Substitutions in a minibinder against a pyocin immunity protein

The target is a pyocin immunity protein from Photorhabdus, or possibly one domain of it.

Target sequence: MMTDIVAIINSLGQTADILVENQLISAGKFEHIFNSDEEFHCQPELGLMLVFDEFTKKLISVCITLTSYLPEIEVYKGNMPSPFQPVMDKAAVRAILGQPSEVNEATEVPVIGMVGGWDVYIDCLKDLYPAINIVFGYTIHQRVSDLTFTKSG

Starting binder sequence: MAASFRYRVYRRQIKRFLEKQKKKRKTKETIKFLENKIEDLKEQSSELARELLEDVEEVLEEAREER

In silico complex, binder last:
Amino acid sequence: MMTDIVAIINSLGQTADILVENQLISAGKFEHIFNSDEEFHCQPELGLMLVFDEFTKKLISVCITLTSYLPEIEVYKGNMPSPFQPVMDKAAVRAILGQPSEVNEATEVPVIGMVGGWDVYIDCLKDLYPAINIVFGYTIHQRVSDLTFTKSG
Amino acid sequence: MAASFRYRVYRRQIKRFLEKQKKKRKTKETIKFLENKIEDLKEQSSELARELLEDVEEVLEEAREER
């Protein structure tokens, strides 16, 4: 098994060193996408981005890309965390999870163009992902473009 | 900061896209491409556009140094 996506999601709030000790990610695969010192990153698989806080070294988000807005940005092809599927639209997400905690309308994003907004679900799957929030990004055609798992505050 | 969190998702994708354009294009084409993006971003007033402008300018400087 290459990547245990559920175990990684449930490691939110743990440090990069602990994820390496638990063999969830490989040592030496860290990078800084930005020059600022706010975060650093690991991509265990194409389309899977782990974001760590630079100061605390804790995993602060797990980002899965399902549809690319931009050419050459890789899409995740690994096992999806239950109950989500690699092809979903907004209606399917809301059928699974109910009404979002926050709804964000379609908007223009520089370079990308129009995106279809995003839904925020706070602590919405307590059995599978306790104390974890999930954000669904949408295309203008209401297809899920990405999911982000974060620790509930 | 909740909107800032979501905007970082887009910003990461955009920065990676810009780096890939730099690698696949000849230096002169890369510089022209990036200069056009800078002009587009300067006409926008959002905080995300300002952050992206910094990202694009960094990539442009690197491209000019690789002439």

All structures and binding effects described here are computed predictions, and none has been measured.

The starting design is the first template, and the first variant changes its Arg67 to Leu. This C-terminal residue has no stable contact with the target. For this variant, the predicted affinity holds steady. Leu67 also stays clear of the target, which probably explains the indifference, and the template is kept.

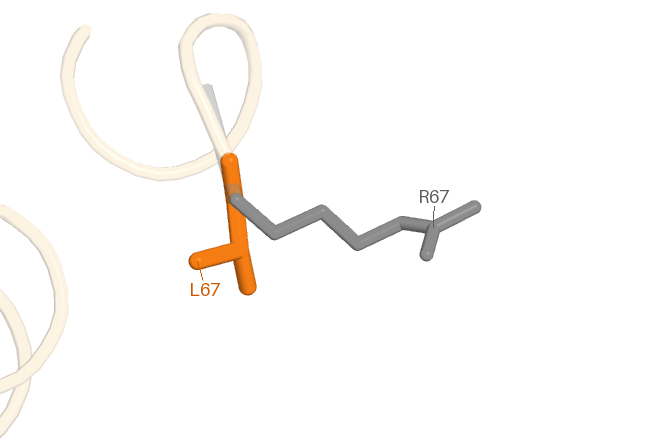
Arg67 to Leu, with no target residue near enough to draw; in close-ups the old side chain is gray, the new one orange and target residues blue. Throughout, dashed lines are the polar contacts of just the one model drawn; a bond that most other predictions lack is treated as absent in the text.

Arg11 to Gln and Arg12 to Glu are made together in helix 1. Arg11 rests on target Phe34, while Arg12 lies against target Ile33, Phe34 and Val51 and forms a salt bridge with Glu39. In this variant, the binder's modelled hold on the target is weaker. Both positions lose their packing, and Glu12 puts a negative charge beside target Glu39. Repulsion in place of attraction is a plausible cause, although the two effects cannot be separated. Both arginines stay.

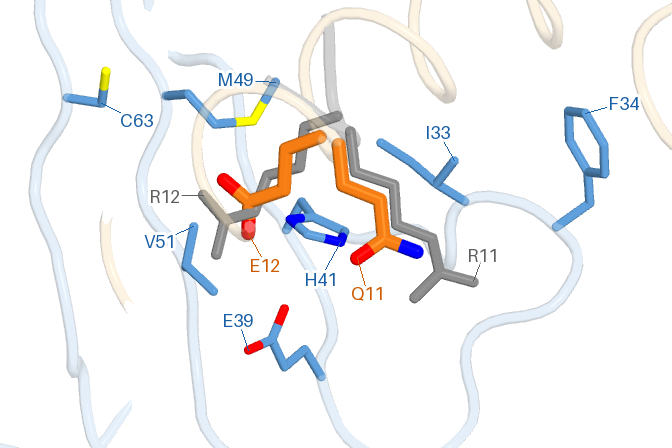
Arg11 to Gln and Arg12 to Glu, with target Ile33, Phe34, Glu39 and Val51.

Arg6 to Met is paired with Phe17 to Tyr, also in helix 1. Arg6 touches target Trp118 and pairs with Asp146; Phe17 sits against target Leu70, Pro71, Ile73 and Val111. What the pair does is boost predicted binding. Met6 gives up the salt bridge but contacts both Trp118 and Val135, and Tyr17 keeps the old ring's partners except Ile73. Binder Tyr7 now meets target Trp118, Val9 meets target Asp146, and Gln13 hydrogen-bonds to target Thr65. The helix may be seating more closely, though neither substitution can be credited alone. Both enter the template.

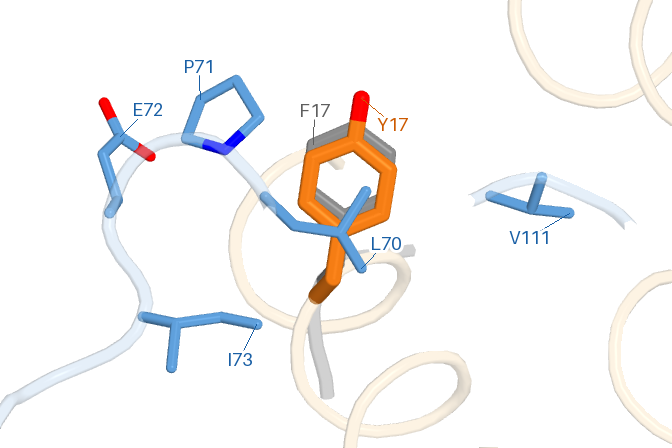
Phe17 to Tyr, with target Leu70, Pro71, Ile73 and Val111.

Leu41 to Tyr in helix 2 accompanies Leu52 to Met in helix 3. Leu41 only grazes target Pro110 and Val111, and Leu52 leans on Pro110. When these substitutions are introduced, the computed complex is weaker. Tyr41 reaches Pro110 and Met52 touches target Val109 and Pro110, but binder Leu48 loses its own contact with the proline. The new side chains may disturb how the helices fit around this target loop. Neither is adopted.

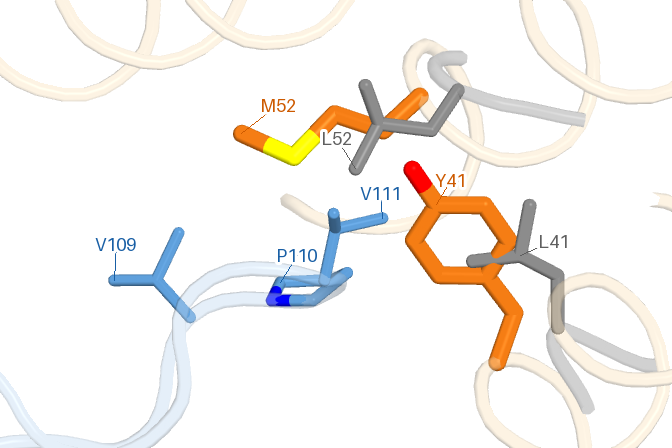
Leu41 to Tyr and Leu52 to Met, with target Val109, Pro110 and Val111.

Arg64 to Lys alters a helix 3 residue with no persistent target contact. With this substitution, binding holds steady, per the model. Lys64 preserves the charge and likewise stays off the interface, so the template is unchanged.

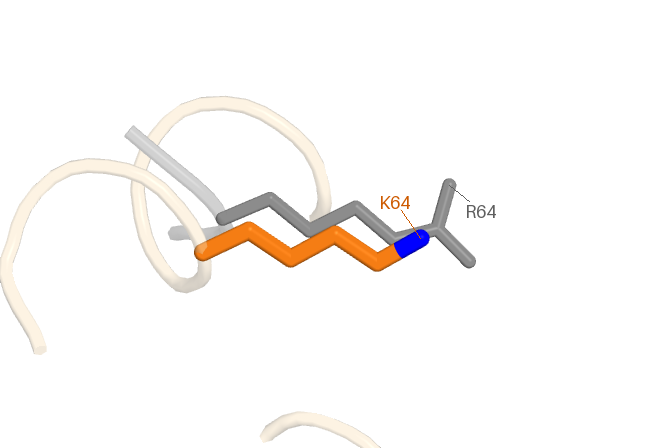
Arg64 to Lys, with no target residue near enough to draw.

Val9 to Leu and Ile14 to Arg both lie in helix 1, where Val9 touches target Asp146 and Ile14 fits against target Val111 and Ile112. From what the model says, the pair likely diminishes binding greatly. The binder cannot be placed reliably, so no new contacts can be described. A charged arginine would suit that hydrophobic patch poorly, and the larger Leu9 might add crowding. The template is retained.

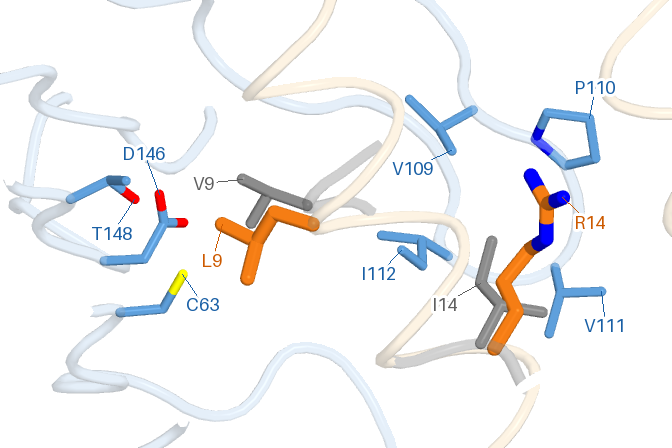
Val9 to Leu and Ile14 to Arg, with target Val111, Ile112 and Asp146.

Met6 to Phe is combined with Arg12 to Lys. In the template, Met6 contacts target Trp118 and Val135, and Arg12 lies on target Phe34, Met49 and Val51 while pairing with Glu39. For this variant, the predicted affinity declines sharply. Phe6 keeps only Trp118, which binder Tyr7 no longer reaches. Lys12 touches target Ile33 and Val51 but forms no salt bridge. Lysine may lack the reach and flat guanidinium group this site needs, or the rigid ring may fit badly at position 6. Both are discarded.

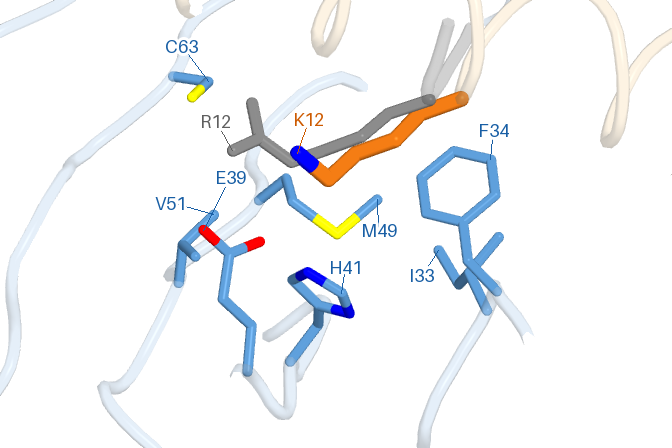
Arg12 to Lys, with target Ile33, Phe34, Glu39, Met49 and Val51.

Arg8 to Gly removes a helix 1 side chain that, in the current template, only brushes target Glu39. In this variant, the binder's predicted hold is essentially unchanged. Gly8 makes no stable contact; elsewhere, binder Leu41 meets target Pro110 and Gln13 loses a hydrogen bond to target Asp146. Arg8 appears to contribute little, but remains in the template.

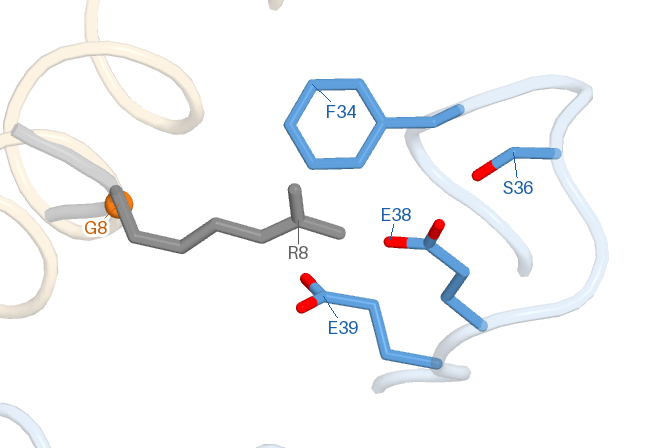
Arg8 to Gly, with target Phe34, Glu38 and Glu39.

Arg11 to Lys and Ile14 to Met replace the residues resting on target Phe34 and on target Val111 and Ile112, respectively. What these substitutions do is reduce modelled binding. Lys11 loses Phe34, as Gln11 did. Met14 keeps both partners, while binder Leu52 parts from target Pro110. Arginine may lie on the aromatic ring better than lysine does, and flexible methionine may fit less snugly than branched isoleucine. Neither is carried forward.

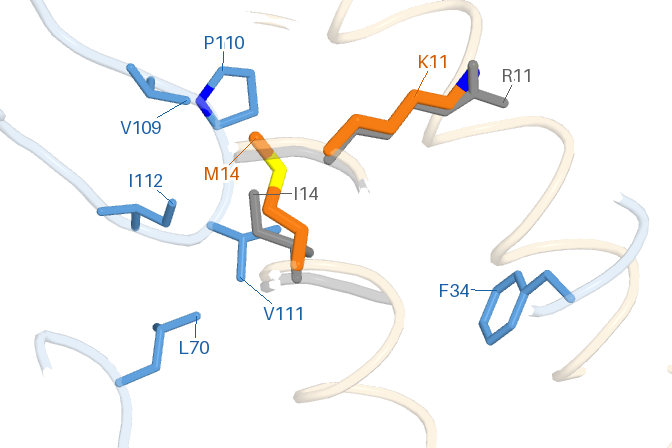
Arg11 to Lys and Ile14 to Met, with target Phe34, Val111 and Ile112.

Ala2 to Asp and Gln21 to Met fall toward opposite ends of helix 1. Ala2 lightly contacts target Glu102, Asn104, Trp118 and Val120, and Gln21 hydrogen-bonds to target Glu72. When both are introduced, the predicted complex is about as tight as before. Neither new residue holds a target contact, suggesting that these peripheral interactions matter little. The template stands.

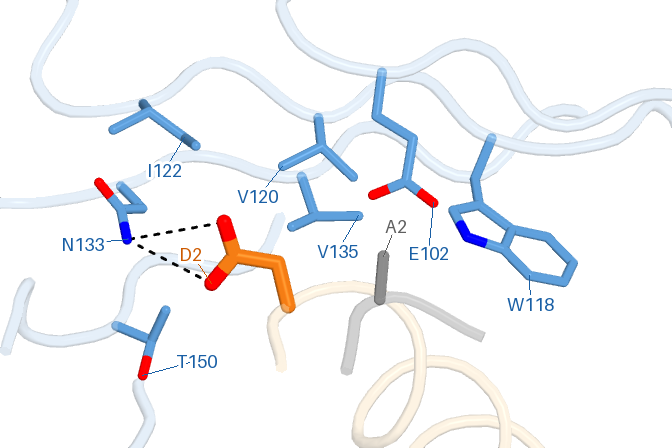
Ala2 to Asp, with target Glu102, Trp118 and Val120.

Ile14 to Pro and Gln21 to Asn change the residue nestled against target Val111 and Ile112 and the one bonded to target Glu72. With this pair, binding drops steeply, per the model, and no dependable bound arrangement emerges. Proline is the likelier cause, since it lacks the backbone NH needed in mid-helix and the bond from Gln21 was dispensable in the previous variant. Both are rejected.

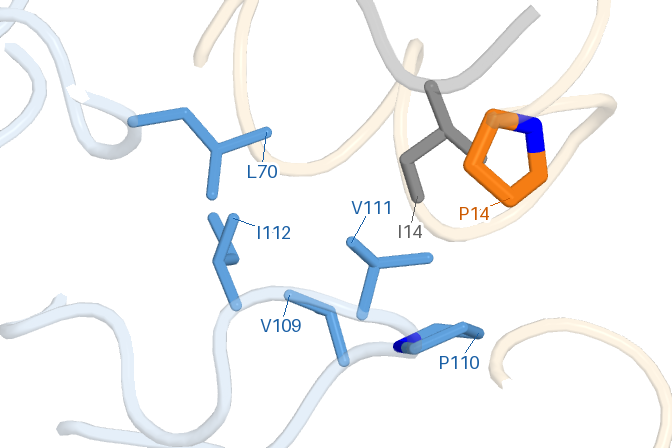
Ile14 to Pro, with target Val109, Pro110, Val111 and Ile112.

Lys15 to Tyr replaces a helix 1 residue that lies along target Ile33 and hydrogen-bonds to its backbone. From what the model says, this substitution likely diminishes binding. Tyr15 contacts target Phe34 instead. Binder Lys37 gains packing and a backbone hydrogen bond at target Val111, but Tyr17 loses that valine and Glu19 comes close to the like-charged target Glu31. The ring apparently cannot replace the lysine's anchoring role, and Lys15 is kept.

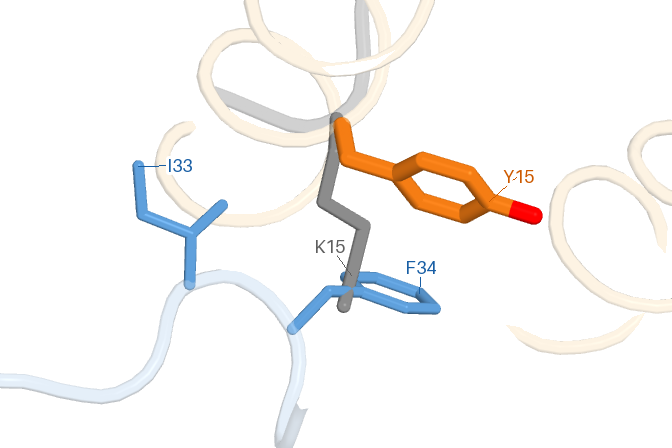
Lys15 to Tyr, with target Ile33 and Phe34.

Thr30 to Ala affects a helix 2 position with no lasting target contact. For this variant, the predicted affinity improves. Ala30 makes no target contact either, so the interface does not explain the gain. Alanine favors helices more than threonine does and may stabilize the binder's fold. It joins the template.

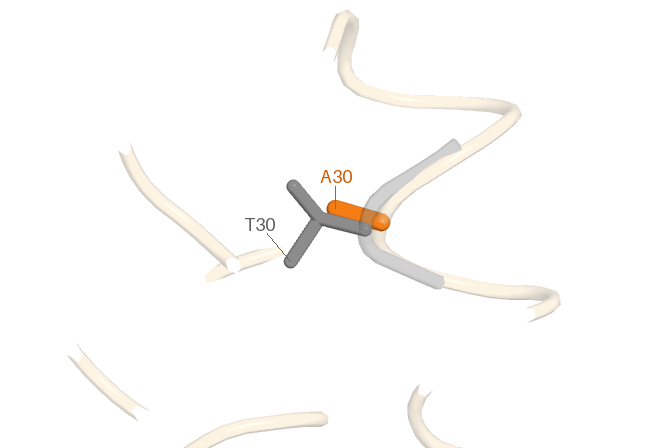
Thr30 to Ala, with no target residue near enough to draw.

Leu18 to Phe in helix 1 is made with Val56 to Ala in helix 3. Neither original residue consistently touches the target. In this variant, the binder's modelled hold is stronger. Phe18 reaches target Val111, while Ala56 remains off the interface. The ring plausibly extends the hydrophobic cover of that valine, although Ala56 could help through helix stability or by making room within the binder. Both are carried forward.

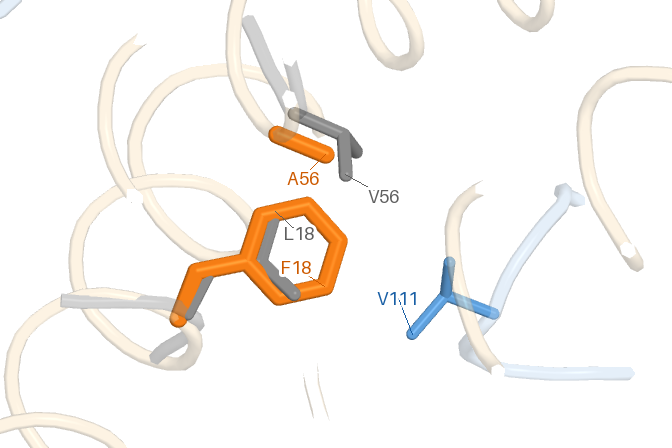
Leu18 to Phe and Val56 to Ala, with target Val111.

Phe5 to Val and Lys20 to Thr shorten side chains in helix 1. Phe5 lies on target Val135, Thr148 and Thr150, and Lys20 forms a salt bridge with target Glu74. What the pair does is leave predicted binding about as it was. Val5 keeps the same partners, whereas Thr20 merely skims target Glu72. Binder Met6 gains target Gly137, and hydrogen bonds from Ala2 to target Trp118 and from Gln13 to target Asp146 disappear. A smaller hydrophobic residue seems sufficient at position 5, and the salt bridge looks optional. The template is not updated.

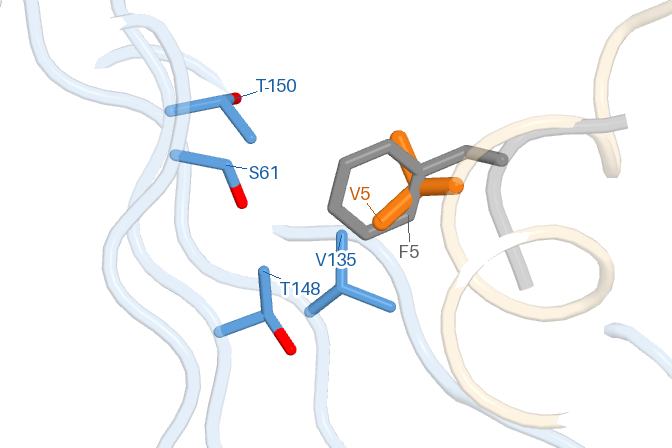
Phe5 to Val, with target Val135, Thr148 and Thr150.

Met6 to Gln changes the residue lying against target Trp118 and Val135. When it is introduced, the computed complex is about as tight as the template's. Gln6 keeps Trp118, which binder Tyr10 now also touches. Positions 5 and 6 both lose Val135, and the same hydrogen bonds from Ala2 and Gln13 disappear. A flexible, uncharged chain seems adequate here, so losing Val135 is unlikely by itself to explain the result with Phe6 and Lys12. Met6 is retained.

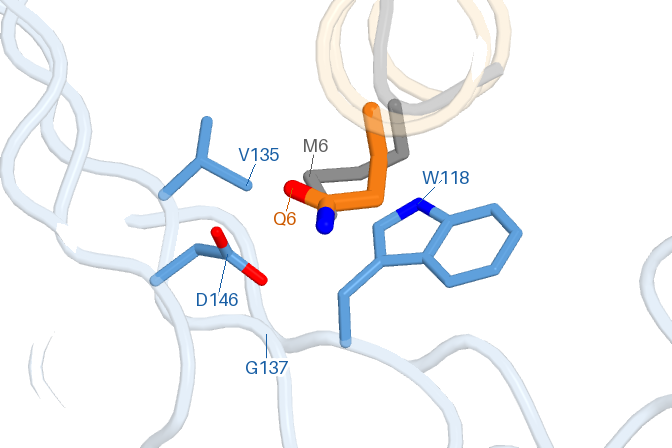
Met6 to Gln, with target Trp118, Val135, Gly137 and Asp146.

The best design carries Arg6 to Met, Phe17 to Tyr, Leu18 to Phe, Thr30 to Ala and Val56 to Ala. It is predicted to bind far better than the starting design, and its interface is modelled with confidence.

Final binder sequence: MAASFMYRVYRRQIKRYFEKQKKKRKTKEAIKFLENKIEDLKEQSSELARELLEDAEEVLEEAREER

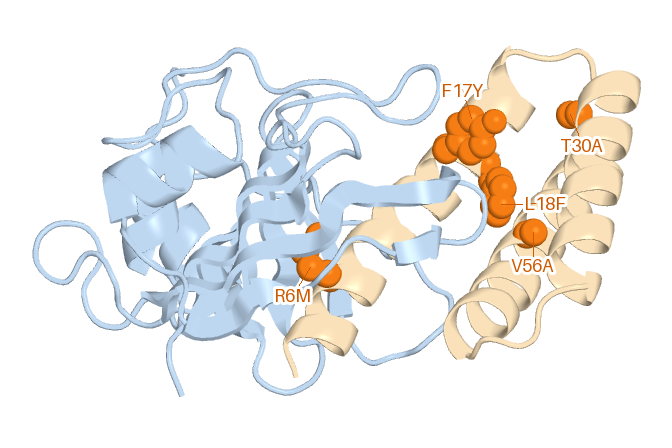
The final complex, with the target pale blue, the binder pale orange and side chains that differ from the start as orange spheres.

The predictions favor a binder whose unbroken first helix carries most of the interface. The target's hydrophobic stretch from Val109 to Ile112 suits branched Ile14 and aromatic residues at binder positions 10, 17 and 18, with Leu48 and Leu52 resting on Pro110. Around target Ile33, Phe34 and Glu39, the preferred residues are Arg11, Arg12 and Lys15, whose long chains offer packing as well as positive charge. Near target Trp118, Met or Gln serves at position 6, and Phe or Val at position 5. Binder positions 2, 8, 20, 21, 64 and 67 appear tolerant, and alanine away from the interface can help, as at position 30.

The predictions disfavor Tyr at position 15 and, on evidence from paired substitutions only, an acidic residue facing target Glu39, Lys in place of Arg11 or Arg12, a charge or proline at position 14, and replacement of Leu41 and Leu52 with Tyr and Met.